Client: Which surface does this minibinder cover on my target, a DUF1934 domain-containing protein from Paenibacillus?

Target: MHKPEAAPAPRPPVKVAVTVESRGGGQRTAYRTQGDWYDKGDRSFIRYAEPAKEYGRTTTIVNIGPASVKILRQGDIRSDMTFVQGELRIGYYETAQGRMELAVRTRSVRDTWSSARTGSAARVRRGAVELAYDLEVAGERAGTYHVKLTIQEELSS

Starting binder: MNRLFQAFLRFLGNPFTSKPSKDPISLRLQNKEEHAKIFKALLEYSKRKAAGEDVSPDDFFKE

This is the structural model for those sequences.
């Protein structure tokens, strides 16, 4: 039995400027790129092509929920890191040479995203996600990391 | 303390792309062939540790 598709209606993504700042292991990095924001209400997806050459042809998808963030990479580099407040999650980093497990212990996940819609309510122009976590790789403590991802809607088409 | 080993762990730990850096170790990590060799060394190091061998990063990662 097949019914006409009831919903959800297709929503075009919003073009965003993506800014990433990270700190950990005595190193600080920052970069800016462009991506697509898929606003699903209580969850957002940010999709962008990785700009760094060591990632080759790789697309990153950031899934931001109420108390969780998942960072997935697809392409030449495949990886999965899941951040859930106060939890240890096992992810991976994979290339043609093999797969390495990443043990991620999340200290905090904080976001300032407001995607509430109340009648004709204004849309959120910016969002930010902040992560603090500890990482272990191959039985080695890699350190504590702080990452902030910011998106800003680009208004022109 | 092996600086190459630590730099690669930091790279793996950053869920977002690191910006380019011109220091020698960062340049090696940005080079595709060097990156693959270093990751392969990490995989072997991890395998030997899991097997209970008493190994050091210095045996696998040359600065």
């Amino acid at each position: 039995m097949h019914k006409p598709e009831a919903a959800p209606a297709p929503r075009p993504p919003v073009k965003v400027a993506v800014t990433v700042e990270s700190r950990g292991g005595g190193q600080r990095t920052a970069y800016r790129t462009q991506g697509d924001w898929y606003d699903k209400g209580d969850r957002s997806f940010i999709r962008y092509a990785e700009p760094a050459k060591e990632y080759g042809r790789t697309t990153t998808i950031v899934n931001i929920g109420p108390a969780s963030v998942k960072i997935l990479r697809q392409g030449d580099i495949r990886s999965d890191m899941t951040f859930v407040q106060g939890e240890l999650r096992i992810g991976y980093y994979e290339t043609a040479q093999g797969r390495m497990e990443l043990a991620v212990r999340t200290r905090s996940v904080r976001d300032t995203w407001s995607s509430a819609r109340t009648g004709s309510a204004a849309r959120v122009r910016r969002g930010a996600v902040e992560l603090a976590y500890d990482l272990e790789v191959a039985g080695e403590r890699a350190g504590t990391y702080h990452v902030k991802l910011t998106i800003q809607e680009e208004l022109s088409s | 303390m092996n600086r190459l080993f630590q730099a690669f762990l930091r790279f793996l730990g950053n869920p977002f792309t690191s910006k380019p850096s011109k220091d020698p170790i960062s340049l090696r990590l940005q080079n595709k062939e060097e990156h693959a060799k270093i990751f392969k060394a990490l995989l072997e190091y991890s395998k030997r540790k899991a097997a209970g061998e008493d190994v050091s990063p210095d045996d696998f990662f040359k600065e």

Consultant: It covers a face of strands rich in aliphatic and aromatic side chains, along with neighbouring loops that carry acidic ones. Every structure and effect here is predicted, and none comes from measurement. Mutations are always in the 63-residue binder, and the residues it touches are the target's. Each mutant is compared with the working design, the best so far.

Client: Take F11W/G13P/K19M/F39N. F11 touches target E54, Y55 and Y93, G13's backbone hydrogen-bonds to Y133, K19 grazes A30, and F39 lies against Y93, T95, Q97, G98 and M100.

Consultant: Computed binding drops sharply, and no reliable pose emerges. Proline lacks a backbone NH and asparagine is a poor substitute for a hydrophobic ring, so either could contribute.

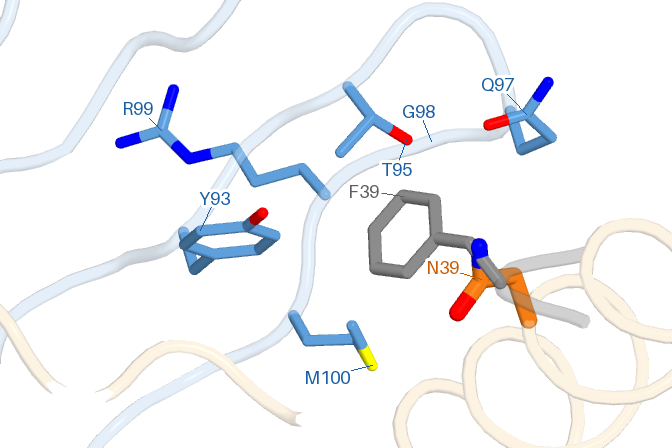
F39N beside target Y93, T95 and M100, with the old side chain gray, the new one orange and target residues blue. Dashes in these pictures mark polar contacts in a single prediction; some don't hold up in repeat predictions, and the text doesn't count them.

Client: What about R10A/L12T/F16Y/L42R? R10 touches target G25, L12 meets Y93 and V137, and L42 meets M100. F16, on a loop, sits among V20, Y31, V62, I71, V147 and L149.

Consultant: Computed binding goes far down. The binder cannot be placed with confidence, perhaps because hydrophobic contact residues acquire polar or charged groups.

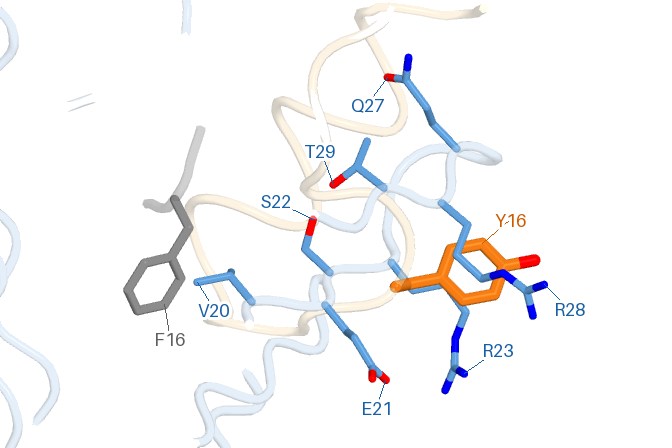
F16Y laid onto the earlier pose, near target V20, S22 and T29.

Client: And F39M/K40E, in helix 3? F39 covers the target patch around Y93 and M100, while K40 touches Q97.

Consultant: Computed binding goes down. E40 still touches Q97, but M39 gives up G98 and M100, and the pose shifts. Losing the broad ring may loosen the fit in this setting.

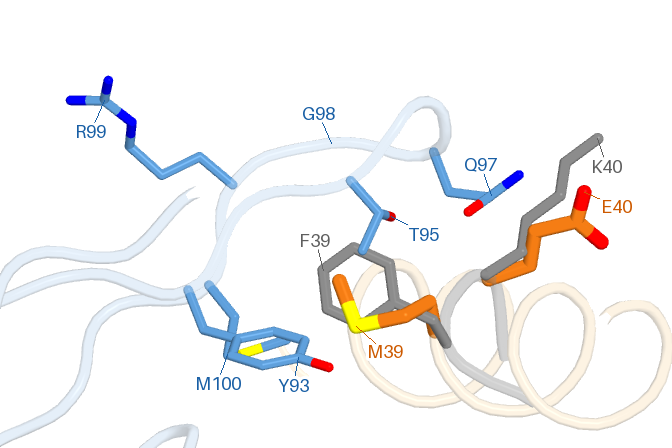
F39M/K40E with target Y93, Q97 and M100.

Client: How does L9V/F11A/F16Y/S46L fare? L9 touches target V137 and A142, F11 lies by Y55, F16 occupies the pocket around V20, and S46 meets M100 and A138.

Consultant: There is a large fall in computed binding. V9 keeps its partners and L46 keeps A138, but A11 has no stable contact, and Y16 loses V62, I71 and L149. The hydroxyl may suit that oily pocket poorly, though its effect is not isolated.

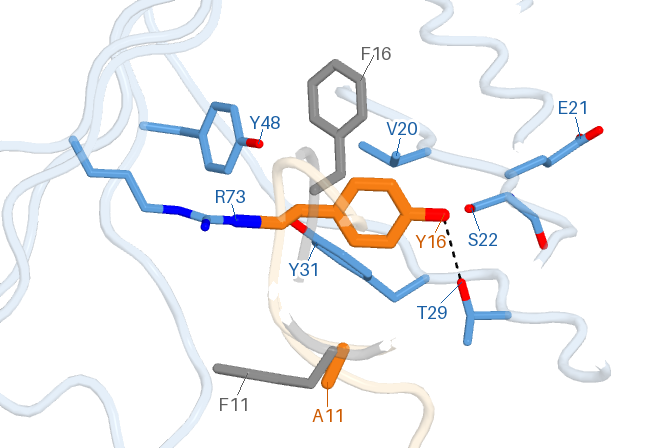
F16Y and F11A with target V20, Y31 and R73.

Client: Consider F39M/S56D. F39 rests on the target's Y93 patch, and loop residue S56 has no lasting contact.

Consultant: This lowers computed binding. D56 makes no steady contact either, while M39 again loses G98 and M100 as the pose shifts. The repetition suggests methionine is responsible in this background.

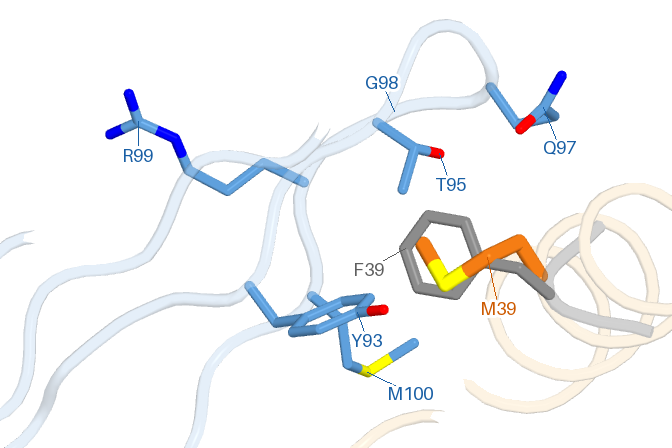
F39M with target Y93, G98 and M100.

Client: What of N14D/K49E? N14 hydrogen-bonds to target S22, and K49 forms a salt bridge with E140.

Consultant: Computed binding falls steeply, leaving no trustworthy pose. E49 would put a negative charge beside E140, so repulsion is plausible, although D14 may also matter.

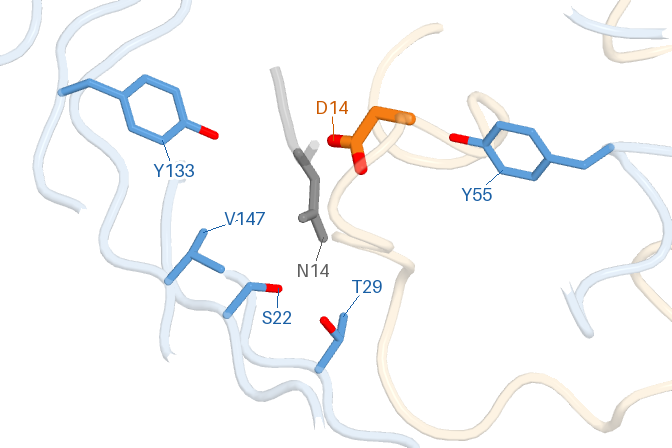
N14D laid onto the earlier pose, near target S22 and T29.

Client: And S18Q/L29V? S18 only brushes target T29 and A52, and L29 brushes E54.

Consultant: Computed binding is much lower. Neither new residue holds a contact, and binder S46 loses A138. These small changes do not explain such a large drop.

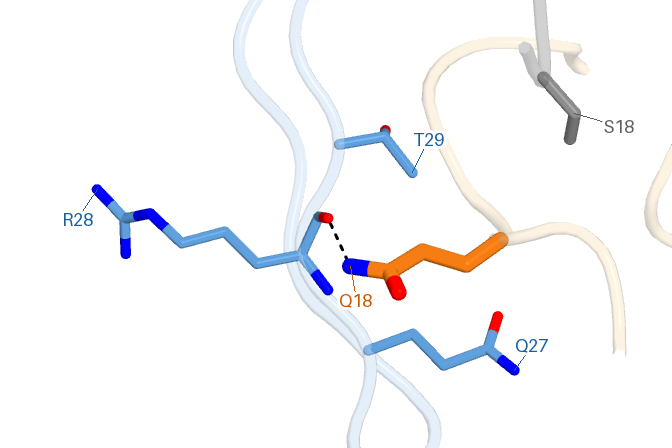
S18Q near target Q27, R28 and T29, with the old binder laid onto the new pose.

Client: What happens with R10Q/F11I/A36L/L43A? R10 touches target G25, F11 lies by Y55 and Y93, A36 meets Q97, and L43 covers G98 and M100.

Consultant: Computed binding declines. Q10 hydrogen-bonds to G25's backbone and L36 adds T95, but I11 and A43 hardly reach the target. The lost packing probably outweighs the gains.

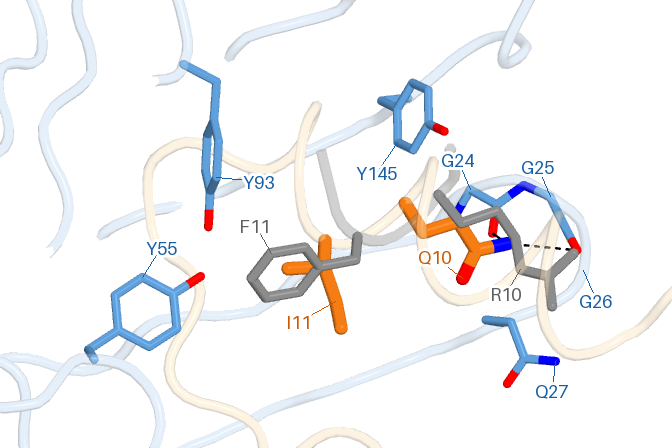
R10Q and F11I with target G25, Y55 and Y145.

Client: Take L9K/F11I/F39Y/L43E. L9 sits on target V137 and A142, F11 by Y55, and both F39 and L43 on G98 and M100.

Consultant: Computed binding plunges, with no dependable placement. Charges at binder positions 9 and 43 would likely be costly to bury against nonpolar surface.

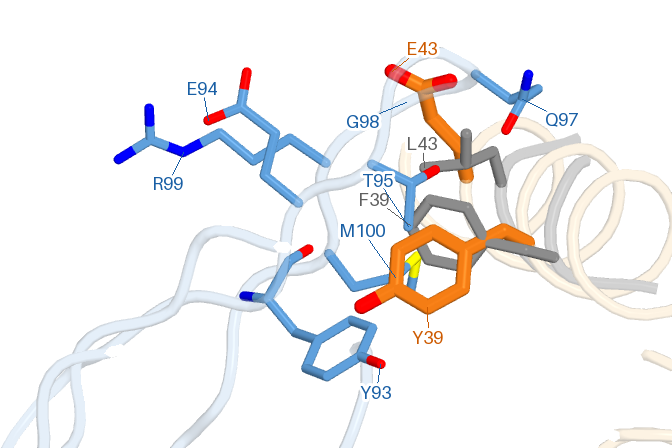
F39Y and L43E with target Y93, G98 and M100.

Client: How about F16M/Y45R? F16 fills the hydrophobic pocket, and Y45 touches and hydrogen-bonds to target E140.

Consultant: The loss in computed binding is large. R45 forms a salt bridge with E140, but M16 loses Y31 and V62. A flexible chain may fill the pocket less well than a ring, though R45 could share the blame.

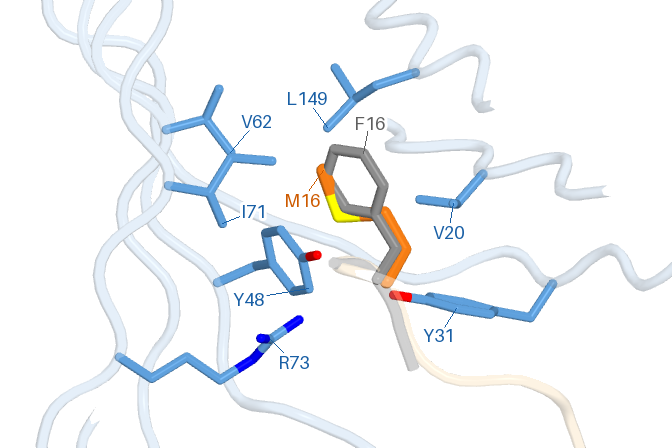
F16M among target V20, Y31, V62 and I71.

Client: And F5H/P15I/L43F/S46F? F5 touches target E140, and L43 and S46 share M100. P15 nestles against I71, M81, F83 and Y133, with a backbone hydrogen bond to R73.

Consultant: Computed binding goes down a long way. H5 hydrogen-bonds to E140 and both new phenylalanines gain neighbours, while I15 loses I71. Proline may be shaping the loop, or the added bulk may disturb helix 3.

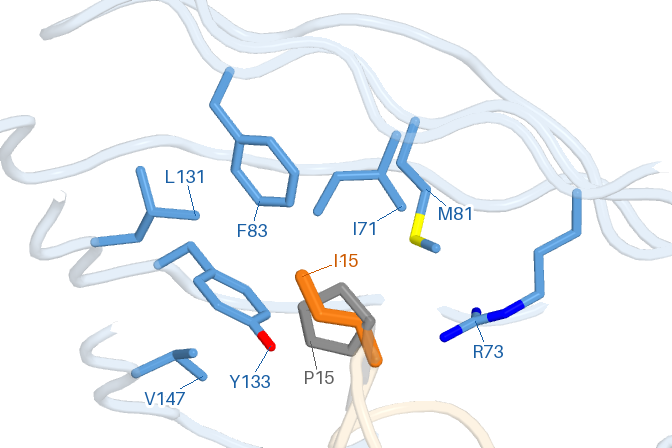
P15I with target I71, R73 and M81.

Client: What about Q30Y/K40E? Q30, in helix 2, touches target E54, and K40 touches Q97.

Consultant: Computed binding goes up, and this becomes the working design. Y30 skims K53, E54 and Y55, and E40 keeps Q97. Binder K32 now meets E54 and Y55, while F11 trades them for I77. That rearrangement may help, but neither mutation can be credited alone.

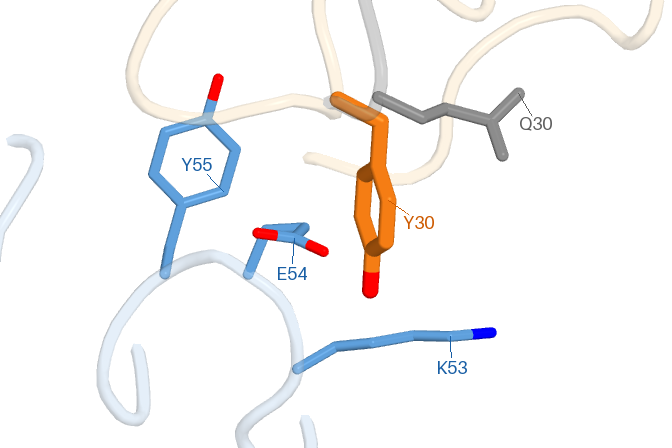
Q30Y beside target K53, E54 and Y55.

Client: From there, consider F5V/P15G/L29I/A36L. F5 touches target E140, P15 meets I71 and M81, L29 grazes Y55, and A36 meets Q97.

Consultant: Computed binding drops heavily. V5 and L36 gain neighbours, but the pose shifts and G15 abandons its packing for a backbone hydrogen bond to T29. As with isoleucine, the loop may miss proline's rigid ring.

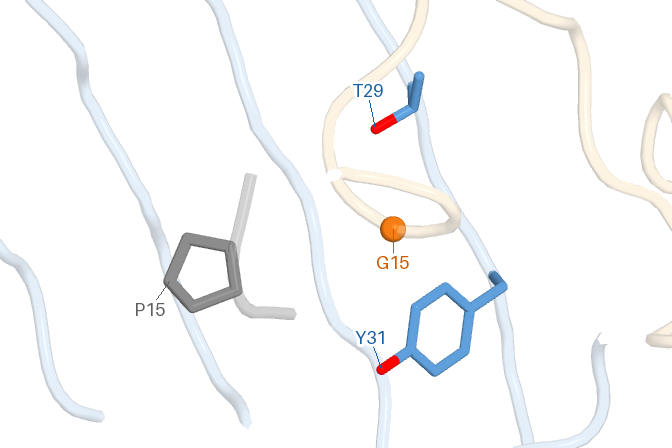
P15G near target T29 and Y31, with the old binder laid onto the new pose.

Client: And Q6L/N31D/F39M/K47E? Q6 and K47 have no stable contacts, N31 brushes target E54 and Y55, and F39 covers Y93, T95, G98 and M100.

Consultant: Computed binding rises, so all four mutations join the working design. L6 grazes A142, M39 touches Y93 and Q97, and D31 and E47 hold no contact. Binder R10 gains hydrogen bonds to G25 and Y145, which may help. F39M featured in earlier losses, so either its effect depends on context or the other mutations compensate.

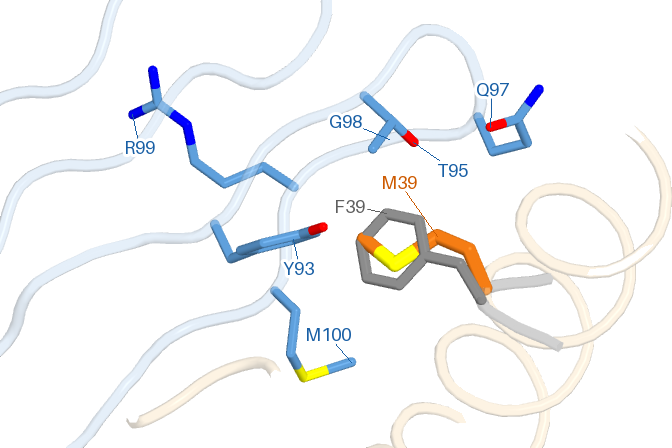
F39M with target Y93, Q97 and M100.

Client: How does F11V/G13H/L43V/K49L fare? F11 now touches target Y55, G13 bonds to Y133, L43 covers Q97, G98 and M100, and K49 pairs with E140.

Consultant: It sends computed binding far down, and the pose is uncertain. Histidine may not fit where glycine sat, and leucine cannot form the salt bridge.

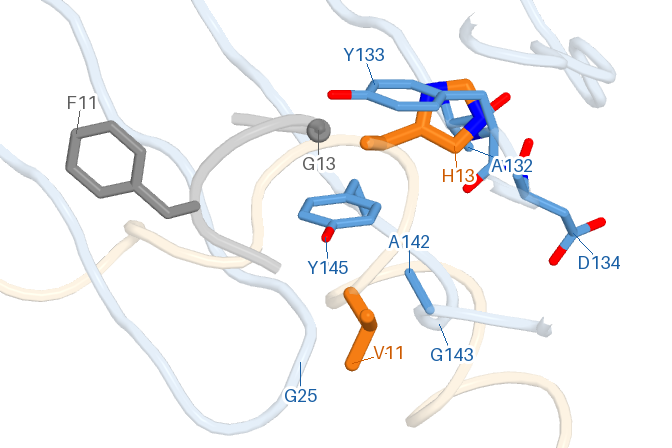
G13H and F11V laid onto the earlier pose, near target Y133 and Y145.

Client: What of L43F/K49E? L43 rests on target Q97, G98 and M100, and K49 bridges to E140.

Consultant: Computed binding falls sharply, without a credible pose. Charge reversal beside E140 is again a suspect, but L43F also appeared in an earlier large loss.

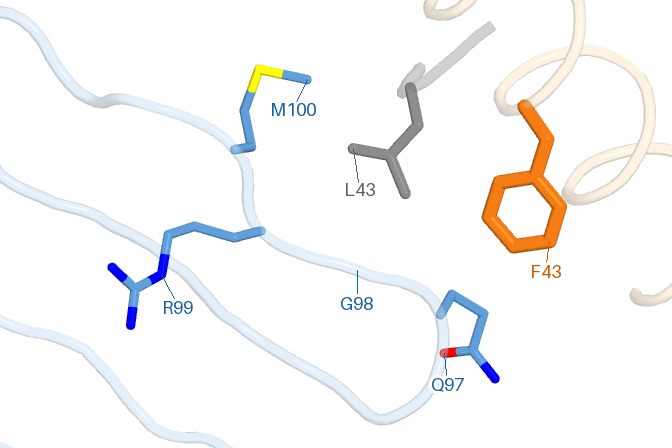
L43F laid onto the earlier pose, by target Q97, G98 and M100.

Client: And L9I/K49T? L9 touches target V137 and E140, the latter being K49's salt-bridge partner.

Consultant: A steep drop in computed binding follows, and no pose is convincing. Since isoleucine stays hydrophobic, the missing positive charge seems the likelier cause, though branching near the backbone could disturb helix 1.

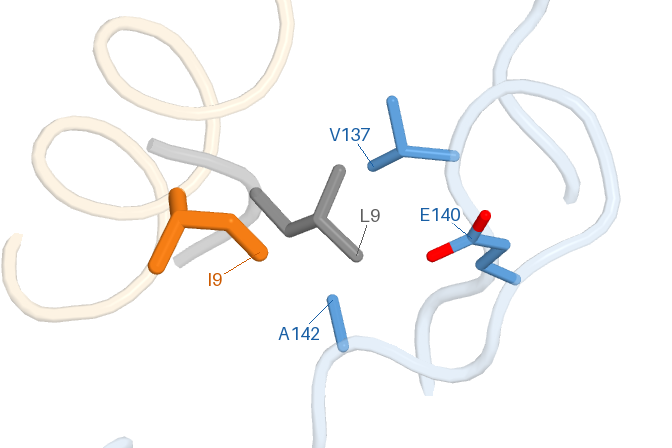
L9I with target V137, E140 and A142.

Client: Take G13T/P15L/L43E/Y45K. G13 bonds to target Y133, P15 meets I71, M81, V147 and R73, L43 lies by M100, and Y45 touches A138 and bonds to E140.

Consultant: Computed binding goes down greatly, and the binder has no reliable position. Replacing glycine and proline may reshape the loop, while E43 brings charge to a hydrophobic contact.

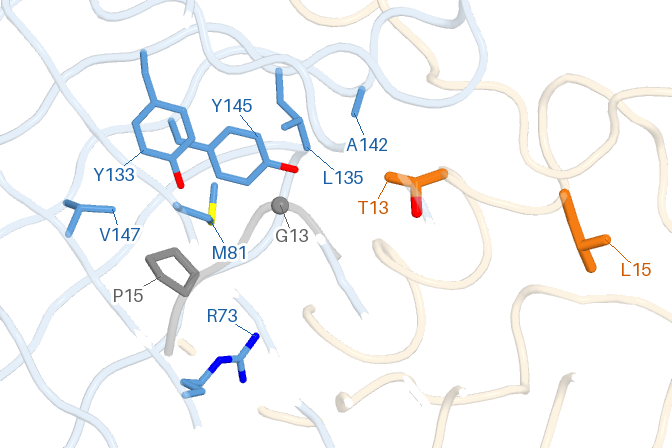
P15L and G13T laid onto the earlier pose, near target R73, M81 and Y133.

Client: What about L6M/L43I? L6 grazes target A142, and L43 covers Q97, G98 and M100.

Consultant: Computed binding is essentially unchanged, so the working design stays. M6 brushes R141 and A142, and I43 keeps leucine's partners, suggesting that a similarly sized aliphatic chain serves here.

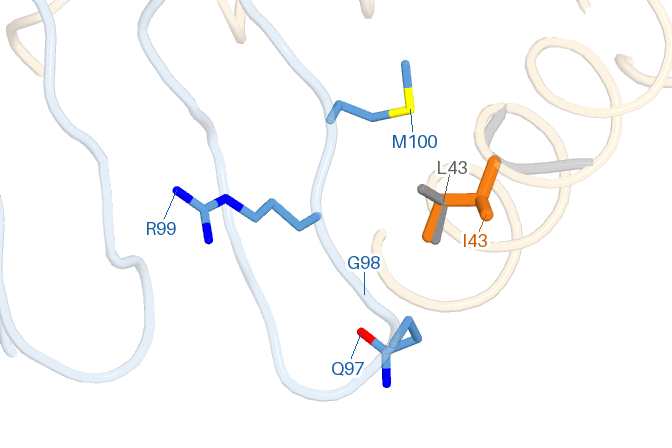
L43I with target Q97, G98 and M100.

Client: Which design is best overall?

Consultant: The one carrying Q6L/Q30Y/N31D/F39M/K40E/K47E. Its computed binding is far above the starting binder's, and its interface is predicted with confidence.

Final binder: MNRLFLAFLRFLGNPFTSKPSKDPISLRLYDKEEHAKIMEALLEYSERKAAGEDVSPDDFFKE

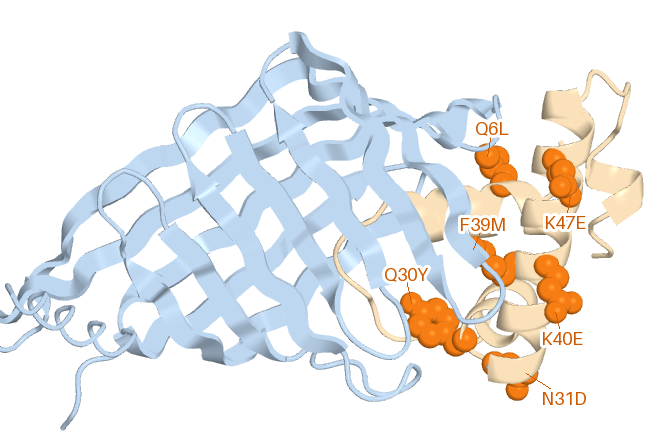
The final complex, with the target pale blue, the binder pale orange and side chains that differ from the start as orange spheres.

Client: So what does this target want from a binder?

Consultant: Mutations came in groups, so the preferences are inferred. The predictions favor keeping the binder's central loop and its lead-in: glycine at 13 by target Y133, asparagine at 14 bonding to S22, proline at 15 against I71 and M81, and phenylalanine at 16 among V20, Y31, V147 and L149.

On either side, they favor hydrophobic packing, with binder L9 on target V137, F11 on Y55, L12 on Y93, and L42 and leucine or isoleucine at 43 on M100. Target E140 appears best served by lysine at binder position 49 and tyrosine at 45. Position 39 takes phenylalanine or, in some contexts, methionine.

The predicted gains came mostly with changes at the edge of the interface, though S18Q/L29V shows that even light contacts can be sensitive. The predictions argue against remodelling the loop, shrinking or charging the hydrophobic contacts, and removing the positive charge that faces target E140.